Mutating a minibinder against a Comamonadaceae RNA-binding protein

The target, an RNA-binding protein from Comamonadaceae: MNTLSVDASMRAMIGGAFYPTGHTMVMFASEHAAREAARQLAASGHDGEVYLAPPSVVLTEIAPTVHDADQPLPSIGTDAATAREFIQLAHDGQTGLLVQTRNAAQLETLQALLQHTPYTLARRYGQLVIEDL

The starting minibinder, 93 residues long: SRRRYRLGWDLFFRLLYEQAREAGGEEEFLELARKYTRIRRRRLSPREEFEALRDFFLESRELFRRRSGDPEVLRFLEEKIRAAEESIRELEQ

This is the structural model for those sequences.
């Protein structure tokens, strides 16, 4: 299992914001919890990439991609800064796990794990939407 | 509580606004963003929401074709249009 290094495929095509389409980011209270979840995913037959993002990695790899909101745009009450949730949790000492969920089997394996594994939040990145799991 | 969607609307607005400002189309884009913000405040079905996304991206593409023609912005918009059209087709099943 590799440590997260954000590359072009995990960034929006314009503006470079962290947007890892086809992945789910899960935040755990500790690195130990995240590593245990990754082991259980592998044991359950998850065949996609899984990346570990300790607090320092969230703050060095994801935080720089959050763009300045110096914009006179209307807000509709949704916080578009999903990455800011990860950043705040990393400041609180939480560890992320970025799990490939490109197909139904990968998603179902993750969802089954999360039903019985404590986590803080999970966000699945689709082409047009981010789902709360 | 039921699973919630966090639509990427605010992200897409932010990314495209910066590009529109650089292209001299700031006011045009703000009008477009306000239009779709009003539409989104209505109670929309999932299909209607993806239709609104598609229409937003189509109008944005026309704006950027007029103002700059930046190929990366146009490719981004074409990708999002295709994704919205695929989602609409899936919901027709």
């Amino acid at each position: 299992m590799n440590t997260l290094s954000v590359d072009a495929s995990m960034r929006a095509m314009i503006g470079g914001a962290f947007y890892p389409t086809g992945h789910t980011m899960v935040m755990f209270a500790s690195e130990h919890a995240a590593r245990e979840a990754a082991r259980q995913l592998a044991a359950s037959g998850h065949d996609g990439e899984v990346y570990l993002a300790p607090p320092s990695v969230v703050l060095t790899e994801i935080a720089p991609t959050v763009h300045d909101a110096d914009q006179p745009l209307p807000s509709i009450g949704t916080d578009a800064a999903t990455a800011r949730e990860f950043i705040q949790l990393a400041h609180d000492g939480q560890t992320g796990l970025l799990v490939q969920t490109r197909n139904a089997a990968q998603l179902e394996t993750l969802q089954a794990l999360l039903q019985h594994t404590p986590y803080t939040l999970a966000r699945r990145y689709g082409q047009l939407v981010i789902e709360d799991l | 509580s039921r699973r919630r969607y966090r639509l990427g609307w605010d992200l897409f607005f932010r990314l495209l606004y910066e590009q529109a400002r650089e292209a001299g189309g700031e006011e045009e884009f703000l009008e477009l963003a306000r239009k779709y913000t009003r539409i989104r405040r209505r109670r929309l079905s999932p299909r209607e929401e993806f239709e609104a996304l598609r229409d937003f991206f189509l109008e944005s593409r026309e704006l950027f074709r007029r103002r700059s023609g930046d190929p990366e912005v146009l490719r981004f918009l074409e990708e999002k249009i295709r994704a919205a059209e695929e989602s609409i087709r899936e919901l027709e099943q």

The binder lays a short strand alongside target residues L128 to D132 and pairs with them through backbone hydrogen bonds. Its third and fourth helices gather around the target's L128, while the first and fourth reach the target loop around I14. The first and second helices meet another target loop, which runs through Q71 to I76. All structures and binding effects here come from computation, not measurement. Each step mutates the working design, meaning the best binder so far.

Step 1 is R14L, in the first helix. The arginine rests against the target's Q71 and lies near the target's R84, another positive charge. Predicted binding improves relative to the starting design, and R14L is kept. The leucine touches target residues H67, Q71, L73 and A80. It probably helps both by removing charge repulsion and by giving that patch a compact nonpolar partner.

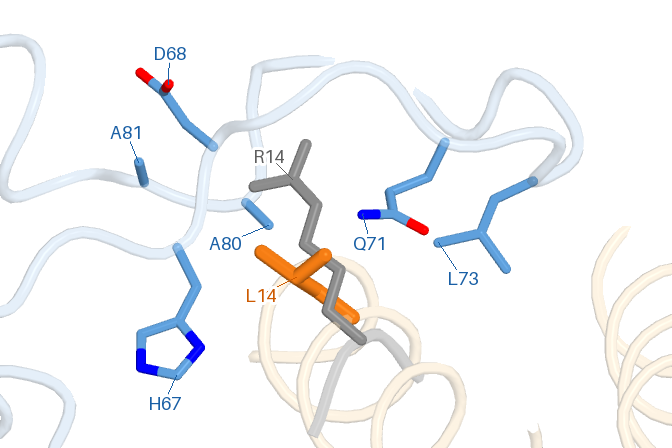
R14L among target residues H67, Q71, L73 and A80, with the old side chain gray, the new one orange and the target's residues blue. Dashes in these pictures mark polar contacts in a single prediction; the description keeps to bonds found in a majority of the models.

Step 2 combines R3Y, L7E and R40L. R3 forms a salt bridge with the target's E131, L7 in the strand leans on target V129, and R40 in the second helix meets target I76. Expected affinity goes sharply down, and the set is dropped. No reliable bound arrangement emerges. Losing the salt bridge or putting a charge beside a valine could each hurt, but the effects cannot be separated.

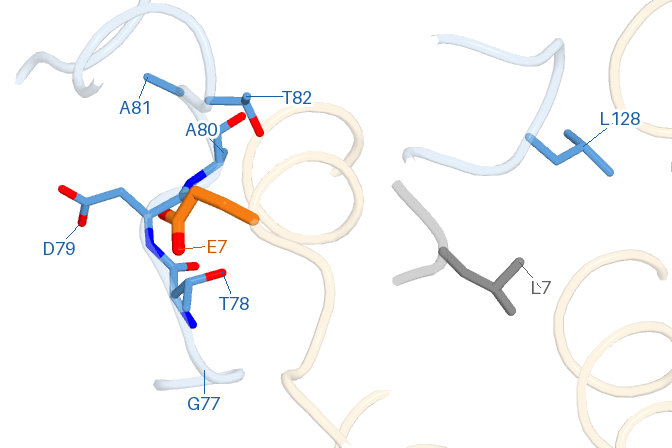
L7E, overlaid on the earlier design's pose, with target residues G77 to T82 and L128.

Step 3 makes L14P and L15V in the first helix and F76D in the fourth. L14 covers the target patch around L73, L15 touches target I14, G15 and H67, and F76 covers target M13 and I14. Taken together, they appear to disfavor binding in the model and are not kept. P14 and V15 only graze the target, and D76 retains just target M13. A proline in a helix and thinner nonpolar cover for target I14 are both plausible costs.

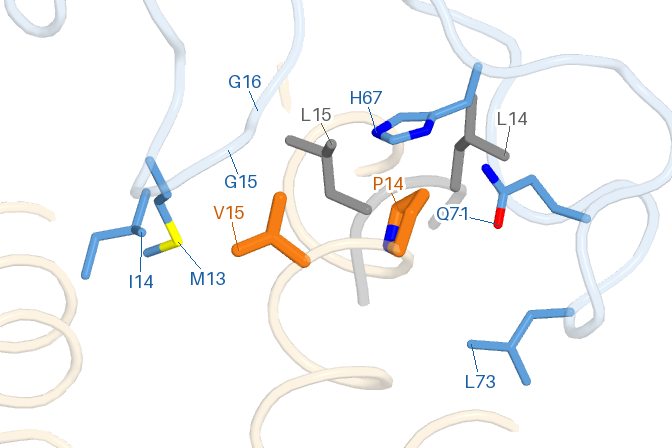
L15V and L14P with target residues M13 to G16, H67, Q71 and L73.

Step 4 is T37A, in the second helix, where the threonine sits against the target's P74 and I76. Predicted affinity is badly compromised, so T37 stays. The variant cannot be placed on the target with confidence. Alanine lacks threonine's methyl and hydroxyl branches and may be too small to support this loop.

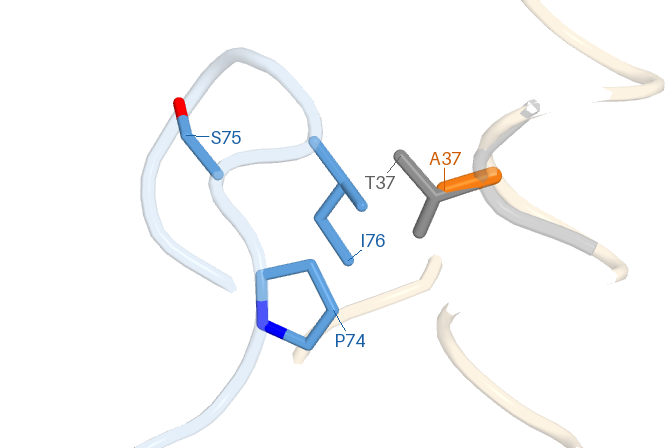
T37A, overlaid on the earlier design's pose, with target residues P74, S75 and I76.

Step 5 is G8L, between the strand and the first helix. The glycine makes a backbone hydrogen bond with the target's L128. Computed binding is greatly weakened relative to the working design, which remains as it was. The leucine preserves that bond and reaches target Y19, T78 and L128 to I130. However, the binder's L11 loses target Y19, and its D10 and F13 lose target I76. In these surroundings, the added bulk may displace its neighbors.

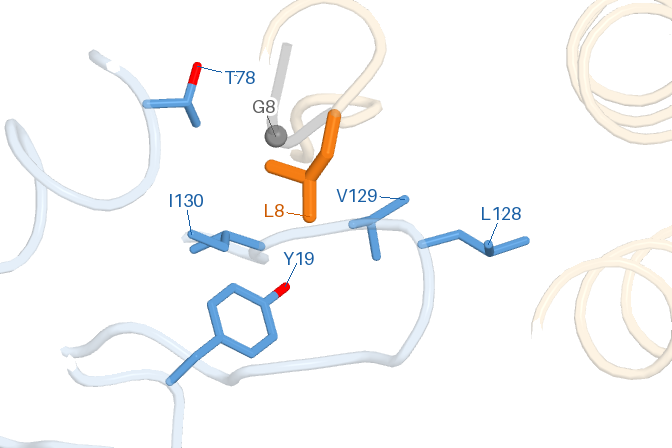
G8L with target residues Y19, T78, L128, V129 and I130.

Step 6 is E72V, in the fourth helix, where the glutamate only brushes the target's M13 and I14. Modelled affinity falls steeply, and the mutation is discarded. There is no dependable pose, and such faint original contacts do not explain the loss. This position may prefer a polar side chain, and valine is also a poor helix former.

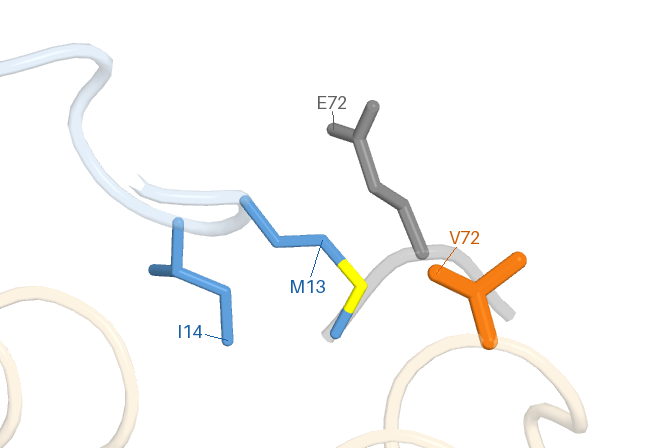
E72V with target residues M13 and I14.

Step 7 is A83Y, further along the same helix. The alanine lies against the target's Q127 and L128. On its own, A83Y is predicted to strongly disfavor binding, so alanine remains. No convincing complex results. A likely reading is that the helix comes too close to the target here to fit an aromatic ring.

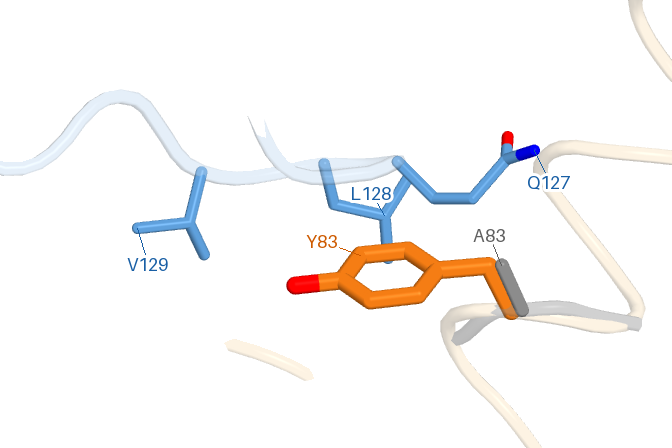
A83Y, overlaid on the earlier design's pose, with target residues Q127, L128 and V129.

Step 8 is L7V, at the strand position that leans on the target's V129. Expected affinity is improved, and L7V joins R14L in the working design. The valine only skims target D79, L128 and V129, and the binder's T37 loses target I76, so the contacts do not account for the gain. Valine's preference for strand geometry may help set up the backbone for pairing.

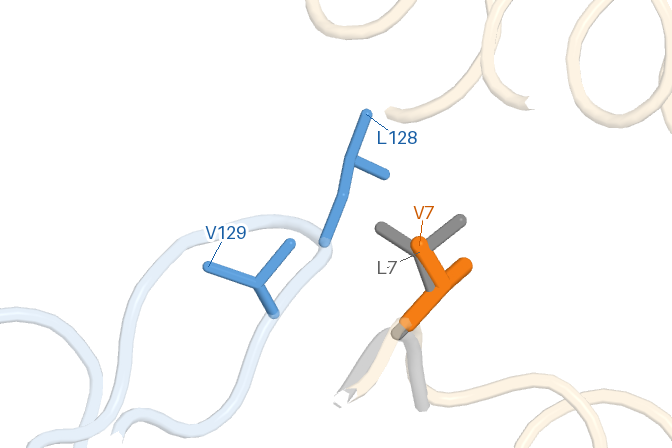
L7V with target residues L128 and V129.

Step 9 tries G8L with V7 now next door. The glycine again has just its backbone bond to the target's L128. Predicted binding is much weaker than for the working design, and the change is left out. The leucine contacts target Y19 and L128 to I130, while the binder's R6 comes off target D79 and its D10 moves away from target D79 and A80. Once more, the new packing seems to come at the neighbors' expense.

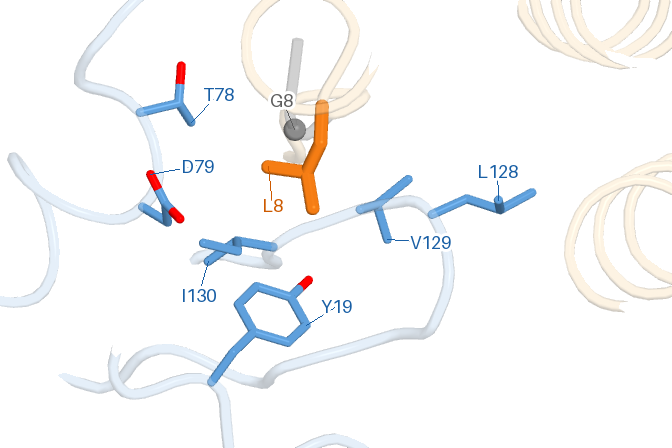
G8L with target residues Y19, T78, D79 and L128 to I130.

Step 10 combines R6V, G8L and L11F. R6, in the strand, hydrogen-bonds to the backbones of target T78 and I130, touches target D79 and forms a salt bridge with target D132, but lies near the target's positive R123. G8 bonds to target L128, and L11 in the first helix touches target Y19. Computed affinity goes up, and all three are carried forward.

V6 keeps the backbone bond to target I130 and rests on target T78. L8 keeps its own backbone bond and contacts target Y19, A81 and L128 to I130, while F11 covers target A17, Y19 and A81. The binder's W9 and D10 also gain hydrogen bonds from their backbones to target T78. Since G8L alone was predicted to hurt, the leucine apparently depends on one or both partners, perhaps sharing a nonpolar cluster with F11. No single mutation can take the credit.

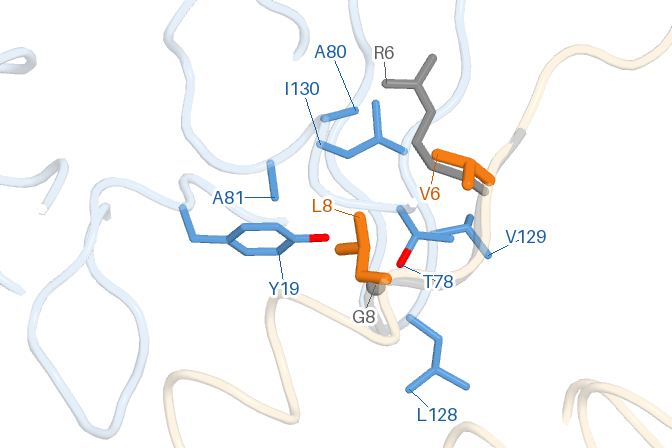
R6V and G8L with target residues Y19, T78, A80, A81 and L128 to I130.

Step 11 is R34S, in the second helix, where the arginine lies against the target's P74. By itself, R34S appears to heavily disfavor modelled binding and is rejected. The serine has no lasting target contact, the binder shifts, and its W9 loses target I76. The long aliphatic part of arginine probably acts as a brace against the proline ring.

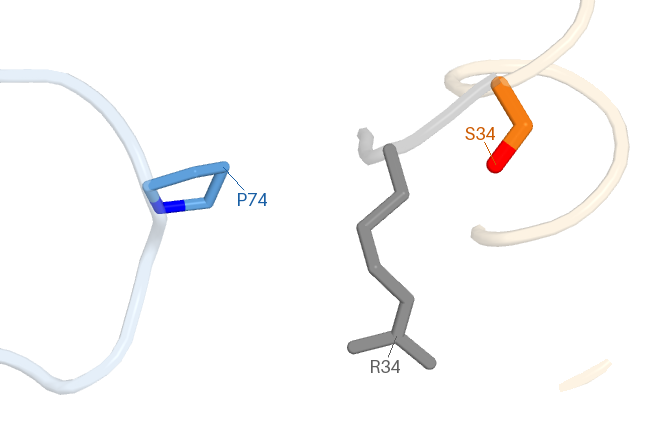
R34S with target residue P74.

Step 12 is A83E, at the alanine facing the target's Q127 and L128. Predicted affinity is compromised, so A83 is retained. The glutamate still touches both residues, but the binder's E79 loses target Q127 and its K80 loses target L128. As with tyrosine, a larger side chain may stop the helix from seating closely.

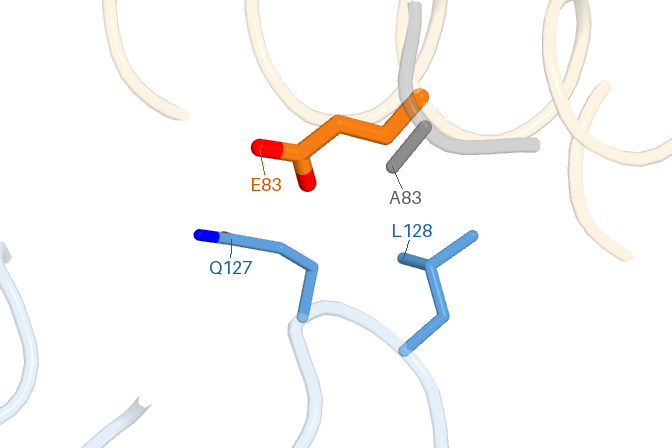
A83E with target residues Q127 and L128.

Step 13 is D10S, near the start of the first helix. The aspartate nestles into the target loop from S75 to D79, hydrogen-bonding to S75 and to the backbone of I76, G77 and T78. Binding is computed to be far weaker than for the working design, and D10 stays. Serine makes only glancing contact with target I76 and T78, and the binder's V7 and W9 lose their bonds to target T78. The carboxylate likely organizes this loop by accepting hydrogen bonds that a short hydroxyl cannot.

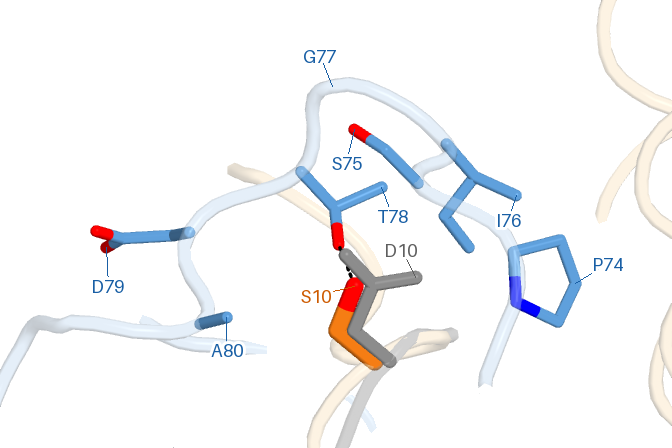
D10S with target residues P74 to A80.

Step 14 is Y17M, in the first helix, where the ring spans the target's Q71, P72 and L73. Expected affinity drops a long way, and tyrosine is kept. Methionine finds no stable contact, and the binder changes position. A broad, rigid ring probably supports this stretch of loop better than a flexible chain does.

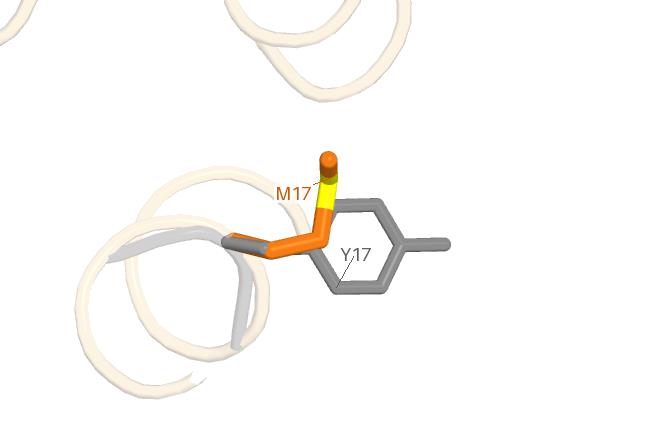
Y17M, with the old binder overlaid on the new pose and no target residue near enough to be drawn.

Step 15 is E72L. In the current working design, this glutamate rests on the target's I14. Taken alone, E72L is predicted to disfavor binding and is set aside. Leucine hardly reaches target M13 and I14, and the binder's V7 and W9 lose their bonds to target T78. Leucine suits helices, so helix preference cannot explain both this result and E72V. Loss of the charged group is the likelier common cause.

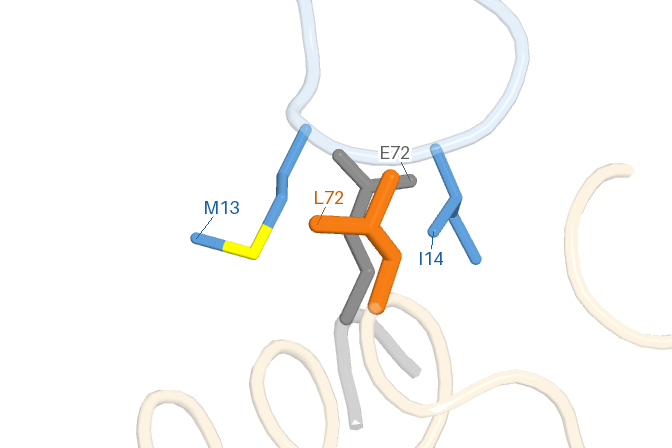
E72L with target residues M13 and I14.

Step 16 is F13V, in the first helix, where the phenylalanine contacts the target's L73 and I76. Modelled affinity is severely compromised, so F13 remains. Valine makes no persistent contact, and the binder's D10 loses its packing against target S75. The smaller side chain is presumably too short to reach the loop's nonpolar residues.

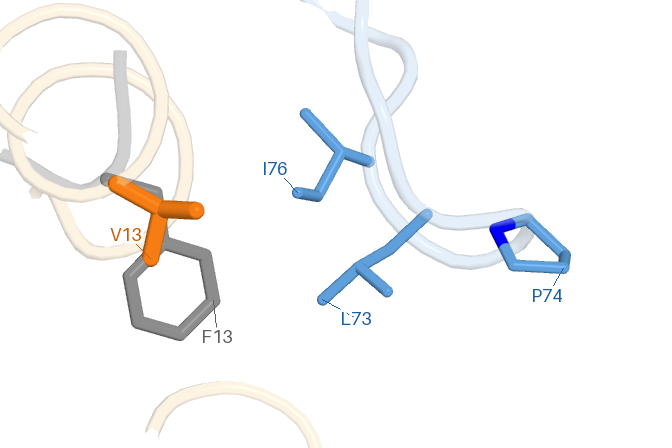
F13V with target residues L73, P74 and I76.

Step 17 is R40Q, at the second-helix arginine that meets the target's I76. Predicted binding is weakened relative to the working design, and the mutation is not adopted. Glutamine still touches target I76, though the binder's D10 loses target D79. The contacts explain little here, although arginine's length or charge may matter.

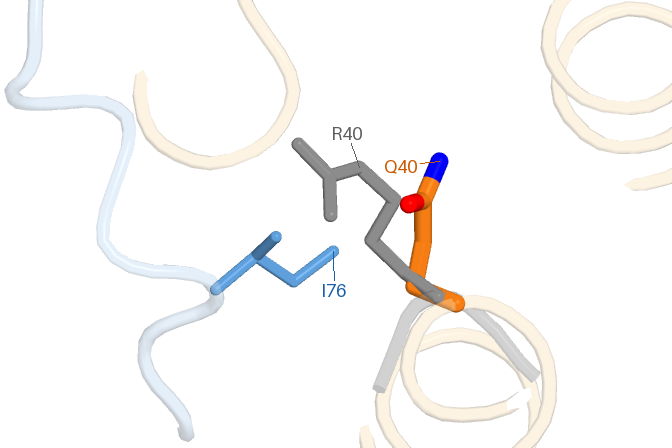
R40Q with target residue I76.

Step 18 is Y5N, in the strand, where the tyrosine lies across the target's V129 and E131. Computed affinity goes down, and Y5 stays. Asparagine merely grazes target I130 and E131. The ring likely reinforces the strand pairing with side-chain packing that a small polar residue cannot supply.

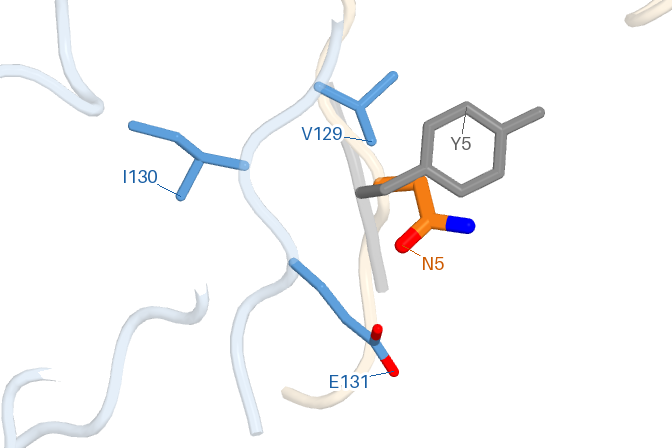
Y5N with target residues V129, I130 and E131.

The best design overall carries R6V, L7V, G8L, L11F and R14L. It is predicted to bind far better than the start, with a confidently modelled interface.

Its sequence: SRRRYVVLWDFFFLLLYEQAREAGGEEEFLELARKYTRIRRRRLSPREEFEALRDFFLESRELFRRRSGDPEVLRFLEEKIRAAEESIRELEQ

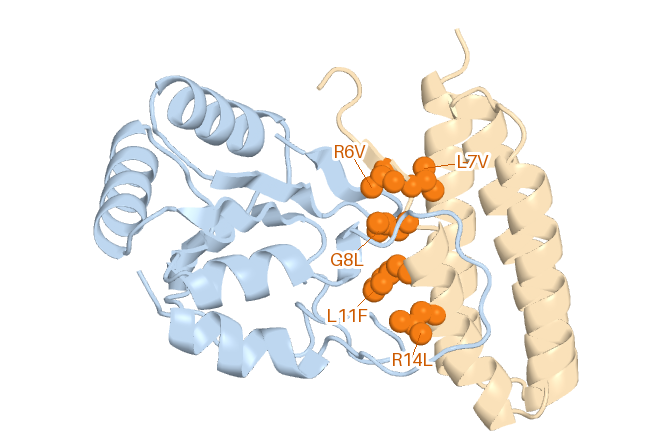
The whole final complex, with the target pale blue, the binder pale orange and the side chains that differ from the start as orange spheres.

For this target, the predictions favor a binder strand that pairs with target L128 to D132, with an aromatic ring at binder position 5 and valine at 7. Leucine at 8 is favored in the company of V6 and F11, where it packs toward target Y19 and A81, but not as a lone change. The target loop from Q71 to D79 is best served by an aspartate at binder position 10 for hydrogen bonding, aromatic rings at 13 and 17, and leucine in place of arginine at 14, with the binder's R34, T37 and R40 alongside. In the models, the binder's F12, F50, L53, F57 and K80 surround target L128, and its L15 and F76 cover target I14, though none of these was changed alone.

The predictions argue against shortening the side chains that hold the Q71 to D79 loop, enlarging the binder's A83, or making its E72 nonpolar. They favor added bulk only where the neighboring residues can accommodate it.